# Minibinder interface review: a Paramecium cyclin

The target is a cyclin from Paramecium.

Target sequence: MSQIRLRPCEQDCNRTQESRLVKGISEILEQLIELAEGLDIKDSLFHSQKVPSITLENYMSRIVRYTKCSEECLVIAFIYLSRIQELNQELQLNRQSAHRLLFIAIVLAIKYQDDDIFKNDYYAKVGGITMWELNDMEEVFLELLDYKLFVQQDLYYLNLKKIKQSSRK

Starting binder sequence: DDDDARLYSDEELEEFEKKNPPISREEAIAIAEEILKKDVKELGILLRGDDLALYRIAANNPKGKKARLLRKQ

In silico complex, binder last:
């Protein structure tokens, strides 16, 4: 059975492209978090009680490693984060919400894009949250996204370029 | 501290993965169809187009709002 998605290049280095995407996305998110400093905190479902000690970059790397998600899921997750913020301008992406928002976006991207998926019990363990938290956040995230999971190819490549530019500077 | 929301070690995650192997797209669809048919007592799930991803999401959270909406169909 052949896939229409080409395997990552002949070099077999998903990790090389993966590292670039992880770095680019984390740098963009860190800038957005800095811009949000000082705003009132309004949405507590995505809030962790404490600012996580793990960086967004390292958190994302662990998620990718243990979910085995395709590289496309990272770009799609970034699109979902952009889309949810466009649809919900009061939704805060800040130091206390970014890890959970990013994690849920990746889980939804996996269920949209990938052929093989894990059950939510396992995803919750990878994300460091309870299964009940994952289920609740997934449900709310979908509602805030207005169930708009489809990602058009042109939009995908536009965001891919944006992410790659961030990882260089 | 979040006792249930902690970051597990590499060894712990590897052990969890062994107990929770991934399922294929076809298997996930079959599970979703089975679960949604068996949980029909609160019928009223609305199908929203042909988005297969929504079925996979609902199957992974059978008690969630989306699963309940799908069962109501």

Every structure and outcome here comes from computational prediction, and nothing has been measured in a laboratory.

## Helices 4 and 5 and their loops

The first candidate is D51→R, and its predicted binding is equivalent to that of the starting design, which serves as the template. In the binder's helix 4, D51 only grazes target L149, and the arginine finds no lasting partner. Reversing a charge probably matters little at a position so loosely engaged. The template is unchanged.

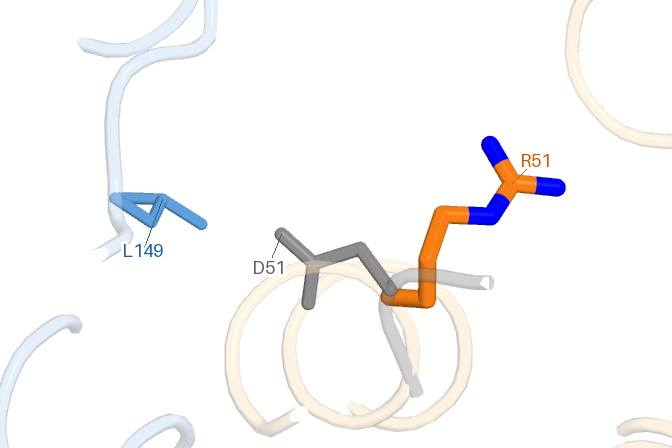
D51→R beside target L149, with the old side chain in gray, the new one in orange and the target's residues in blue. Each close-up shows one of several predicted models, with close polar atoms joined by dashes; the text goes by what most predictions agree on, which may be fewer bonds.

The next model combines E15→A and K66→L, which appear to enhance binding. Binder position 15, in helix 1, has no stable contact with either side chain. In helix 5, K66 merely brushes target E139, whereas the leucine rests against target Y147. Binder D50 also settles onto target L149 and F150, and binder N61 gains a hydrogen bond to target E139. A nonpolar side chain against an aromatic ring is a plausible source of the gain, although neither substitution is tested alone. Both enter the template.

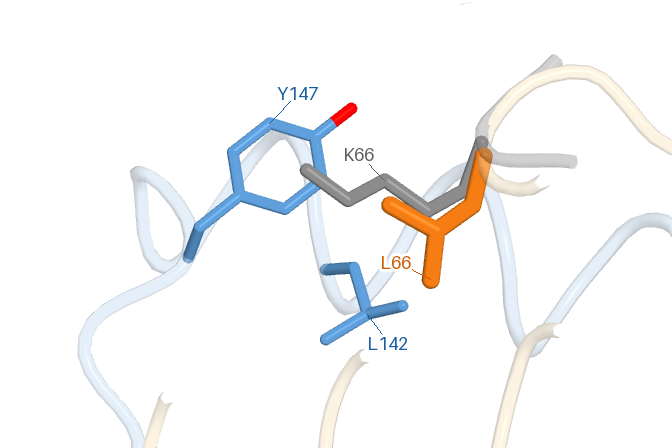
K66→L with target L142 and Y147.

With K63→E in place, the target is predicted to be engaged about as well as by the template. Neither the lysine nor the glutamate at this binder loop position holds on to the target, which may explain why the charge makes so little difference. The substitution is not adopted here.

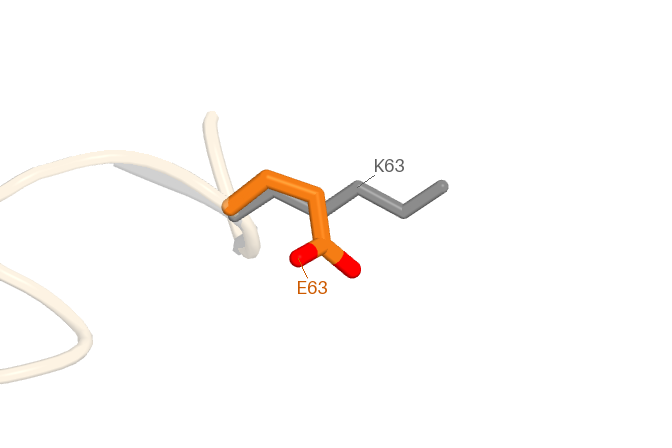
K63→E, with no target residue near enough to be drawn.

The candidate carrying R48→A and I57→L is expected to bind less strongly than the template. In a binder loop, R48 lies against target F150, while the alanine gives that up and only skims target S2. In helix 4, I57 sits among target L108, K111, E138 and L142, and leucine reaches the same residues. The cost could come from uncovering F150 or from a poorer fit of the differently branched leucine. Both substitutions are dropped.

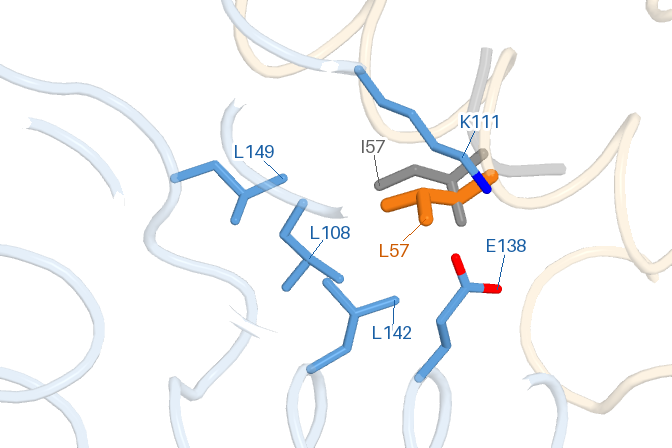
I57→L among target L108, K111, E138, L142 and L149.

Against the template, I57→Y with N61→M gives weaker predicted binding. The tyrosine keeps none of the isoleucine's contacts. The methionine, in the loop after helix 4, loses the asparagine's contact with target N135 and its hydrogen bond to target E139. The binder shifts, and its D50 leaves target L149 and F150. An aromatic ring may be too bulky for the site of I57, and methionine lacks the amide that bonded to E139, but their shares cannot be separated. The template stands.

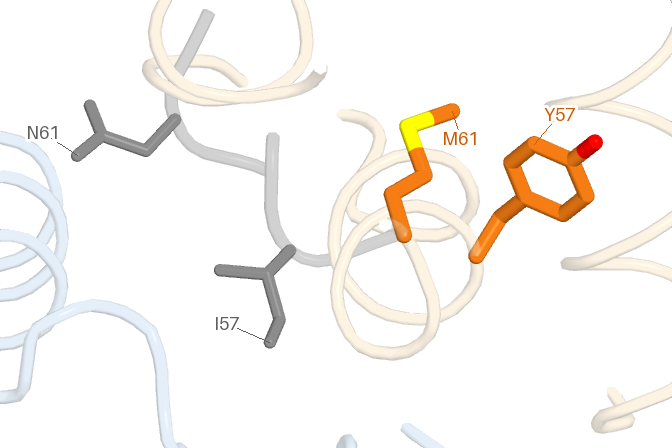
I57→Y and N61→M, with the old binder laid onto the new pose and no target residue close enough to be drawn.

## The N-terminal loop, helix 1 and the contacts across from them

Modeled together, A5→Q, L7→F and R48→E appear to impair binding. In the binder's N-terminal loop, A5 touches target I129; glutamine keeps this, reaches target G128, and hydrogen bonds to target Y59 and the backbone of G127. Phenylalanine retains the contacts of L7 with target I54 and Y59 and adds R62. Glutamate at binder position 48, however, loses target F150. Both candidates that remove R48 fare worse, which suggests that it is useful, though each has other changes. Despite the added contacts, none of these substitutions is kept.

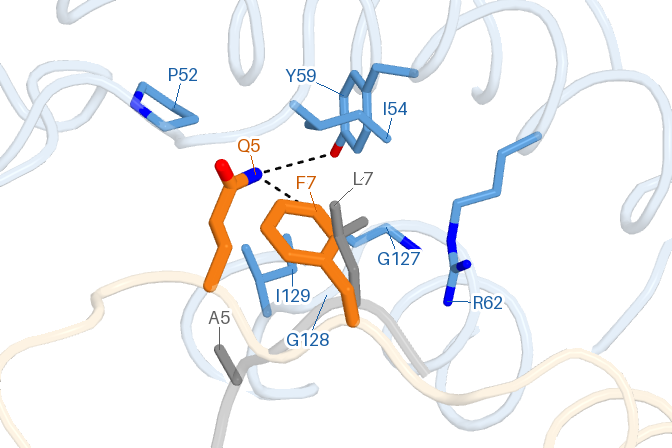
A5→Q and L7→F near target I54, Y59, R62, G127, G128 and I129, with the old binder laid onto the new pose.

With D4→N and N61→Q in place, predicted engagement is worse than the template's. Binder D4 has no regular partner, and the asparagine reaches target T130. The glutamine stays on target N135 but trades the hydrogen bond to E139 for bonds to E138 and the N135 backbone. Meanwhile, binder K65 loses its backbone hydrogen bond to target E139 and its salt bridge to E143, and binder L66 leaves target Y147. The longer amide may gain its bonds at the expense of helix 5, although D4→N cannot be ruled out. The template is retained.

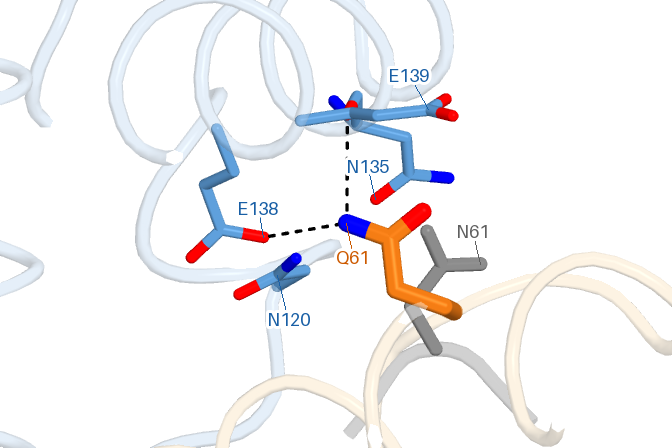
N61→Q with target N120, N135, E138 and E139.

The candidate with R6→V, N20→R and L69→F is also predicted to bind less strongly. Binder R6 and L69 are only marginally in touch with target G128 and Y147 respectively, and their replacements make no steady contact. In the loop after helix 1, N20 rests on target Y122. Arginine keeps that and forms a salt bridge with target D121, but brings its positive charge close to target K125. Binder A5 also leaves target I129, and binder L66 leaves target Y147. Repulsion and lost packing may outweigh the salt bridge, and the candidate is set aside.

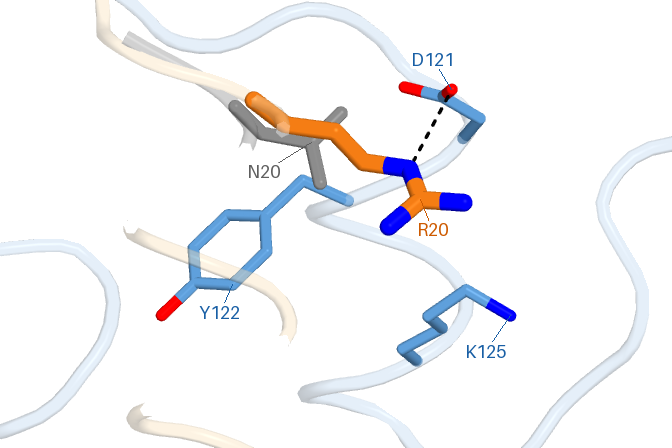
N20→R with target D121, Y122 and K125.

Compared with the template, L13→R, E17→R and S24→Q give far weaker predicted binding. In the template's helix 1, L13 nestles against target Y66, K125 and V126, while E17 pairs with target K68 and lies on F118 and Y122. Binder S24, in a loop, just reaches target D115 and D116. The candidate cannot be placed reliably on the target, so its new contacts are unknown. A likely reading is that the arginines spoil a nonpolar contact and a salt bridge on a surface already bearing lysines. None is carried forward.

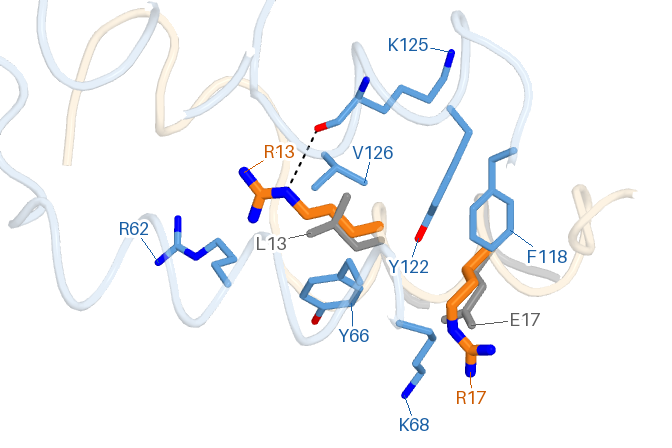
L13→R and E17→R with target R62, Y66, K68, F118, Y122, K125 and V126.

The combination of D10→Y, P22→I and A53→Y appears in the model to impair binding. In helix 1, the tyrosine still touches target Y66 but lacks the hydrogen bond that D10 makes to it. Isoleucine keeps the loop proline's contact with target F118 and adds D116. In helix 4, tyrosine extends the alanine's contact with target Y112 to L149, while binder D50 loses L149 and F150. The larger ring may crowd out D50, though the missing hydrogen bond or the loss of proline's rigidity could also matter. The template does not change.

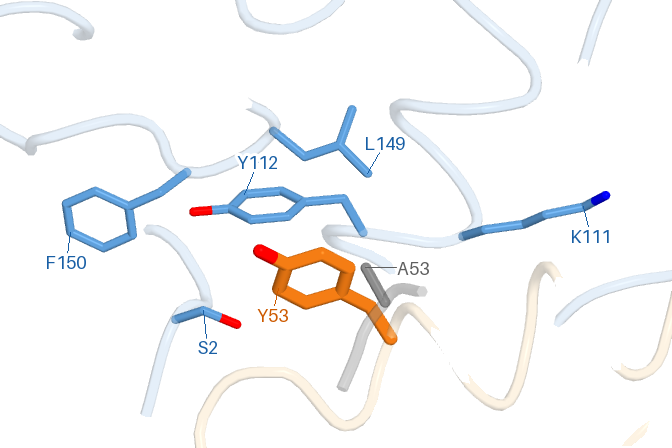
A53→Y with target S2, K111, Y112, L149 and F150.

## Helix 4 and the flanking segments

With S24→H, R56→K and N60→I in place, the target is predicted to be engaged as well as by the template. Histidine turns the serine's faint contact into packing on target D115 and a hydrogen bond to D116. In helix 4, R56 hydrogen bonds to the backbone of target K111, D114 and D115, and lysine keeps the bonds to K111 and D114. Isoleucine gives up the bonds from N60 to the backbone of target F118 and N120, resting instead on I117 and N120. Gains and losses may cancel, and the template stays as it is.

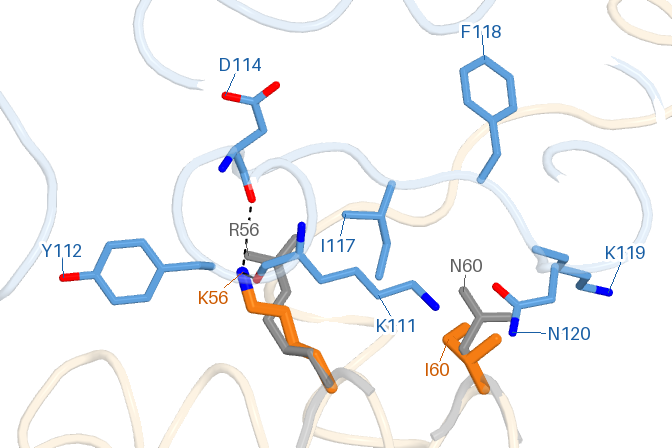
R56→K and N60→I with target K111, Y112, D114, I117, F118, K119 and N120.

The candidate with D50→E alone is expected to bind more strongly than the template. In helix 4, the aspartate lies against target L149 and F150. Glutamate does the same and also hydrogen bonds to their backbone, while binder R56 gains packing on target K111. The charge is unchanged, so the extra methylene probably helps by bringing the carboxylate within reach of the backbone amides. This becomes the template.

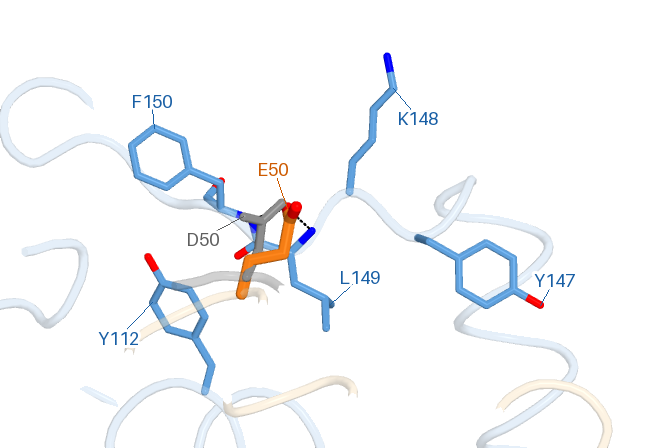
D50→E with target Y112, Y147, K148, L149 and F150.

Set against that template, D4→E, L46→D and K63→E give stronger predicted binding. Unlike the aspartate, binder E4 lightly touches target G128, I129 and T130, and nearby binder R6 gains a backbone-to-backbone hydrogen bond with G128. Binder positions 46, in helix 3, and 63 have no stable contact before or after. K63→E alone made no clear difference earlier, so a better seated N-terminal loop is one possibility, but the contacts explain the gain only in part. All three join the template.

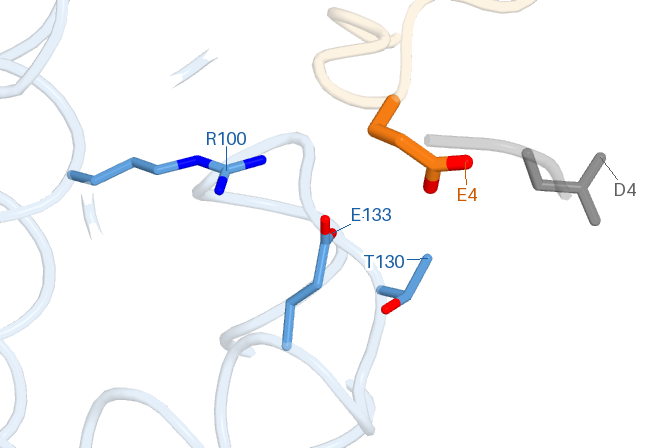
D4→E near target R100, T130 and E133, with the old binder laid onto the new pose.

Modeling L52→D appears to leave binding unaffected. In the binder's helix 4, the leucine has no steady partner, whereas the aspartate forms a salt bridge with target R5. Binder R48 also no longer sits close to that like charge. These favorable-looking contacts do not explain the flat result, though a salt bridge exposed to water often contributes little. The substitution is not kept.

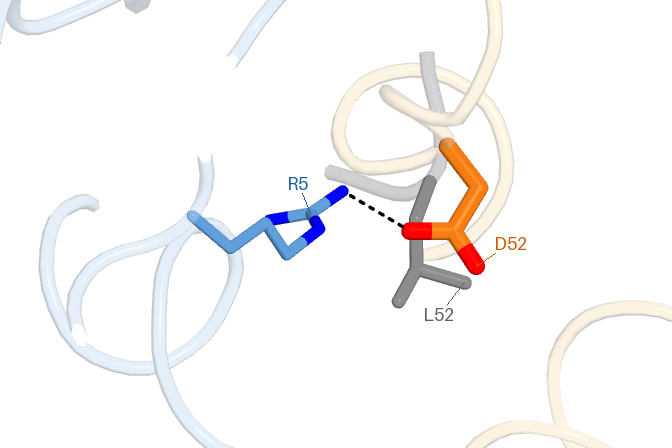
L52→D with target R5.

## Helix 1 and the N-terminus

With D3→K and L13→R in place, predicted engagement is far worse than the template's. Binder position 3 has no lasting contact in either form. Arginine at position 13 still touches target Y66, but loses the leucine's packing on K125 and V126 and sits near the like charge of K68. Binder L7 comes off target I54 and Y59, and binder R6 loses its bond to target G128. Both candidates containing L13→R suffer large predicted losses, making it the likely cause even though it is never tested alone. Neither substitution is adopted.

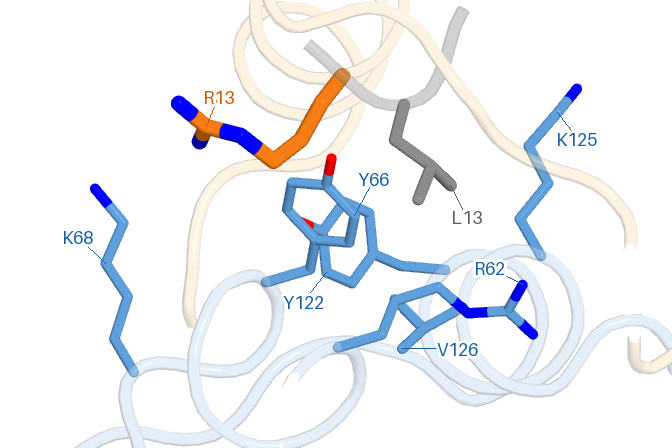
L13→R with target R62, Y66, K68, Y122, K125 and V126.

## The whole interface

The best design carries D4→E, E15→A, L46→D, D50→E, K63→E and K66→L. It is predicted to bind far better than the starting design, and its interface is modeled with confidence.

Final binder sequence: DDDEARLYSDEELEAFEKKNPPISREEAIAIAEEILKKDVKELGIDLRGEDLALYRIAANNPEGKLARLLRKQ

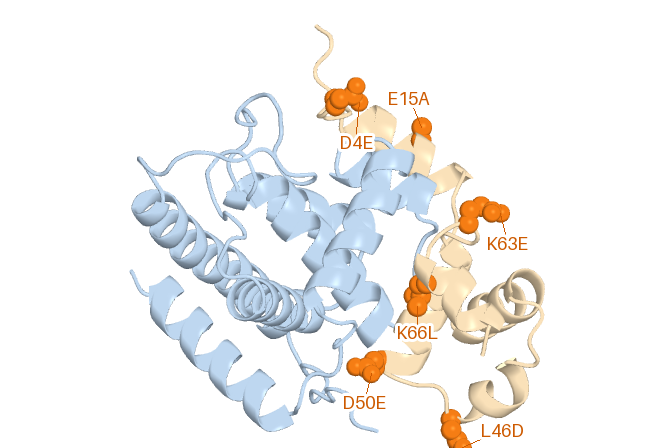
The whole final complex, with the target in pale blue, the binder in pale orange and the side chains that differ from the start as orange spheres.

On the helix 1 side, the predictions favor a nonpolar residue at binder position 13 against target Y66, K125 and V126, flanked by acidic D10 and E17 for target Y66 and K68. Binder L7 covers target I54 and Y59, while F16 and P22 rest on target Y122 and F118 respectively. The binder's backbone at R6, I23 and R25 pairs with that of target G128, I117 and D115.

Around helices 4 and 5, they favor glutamate at binder position 50 for the backbone of target L149 and F150, which is the only gain traced to a single substitution. The best design also has a small residue at 53, a basic one at 56 for the target backbone around K111 and D114, and isoleucine at 57 against target L108 and L142. Binder R48 and N61 seem worth keeping, as do K65 for target E143 and L66 for target Y147.

Above all, the predictions argue against positive charge on the binder near target K68 and K125. With less certainty, they disfavor bulky rings at binder positions 53 and 57, and new contacts that come at the cost of established ones.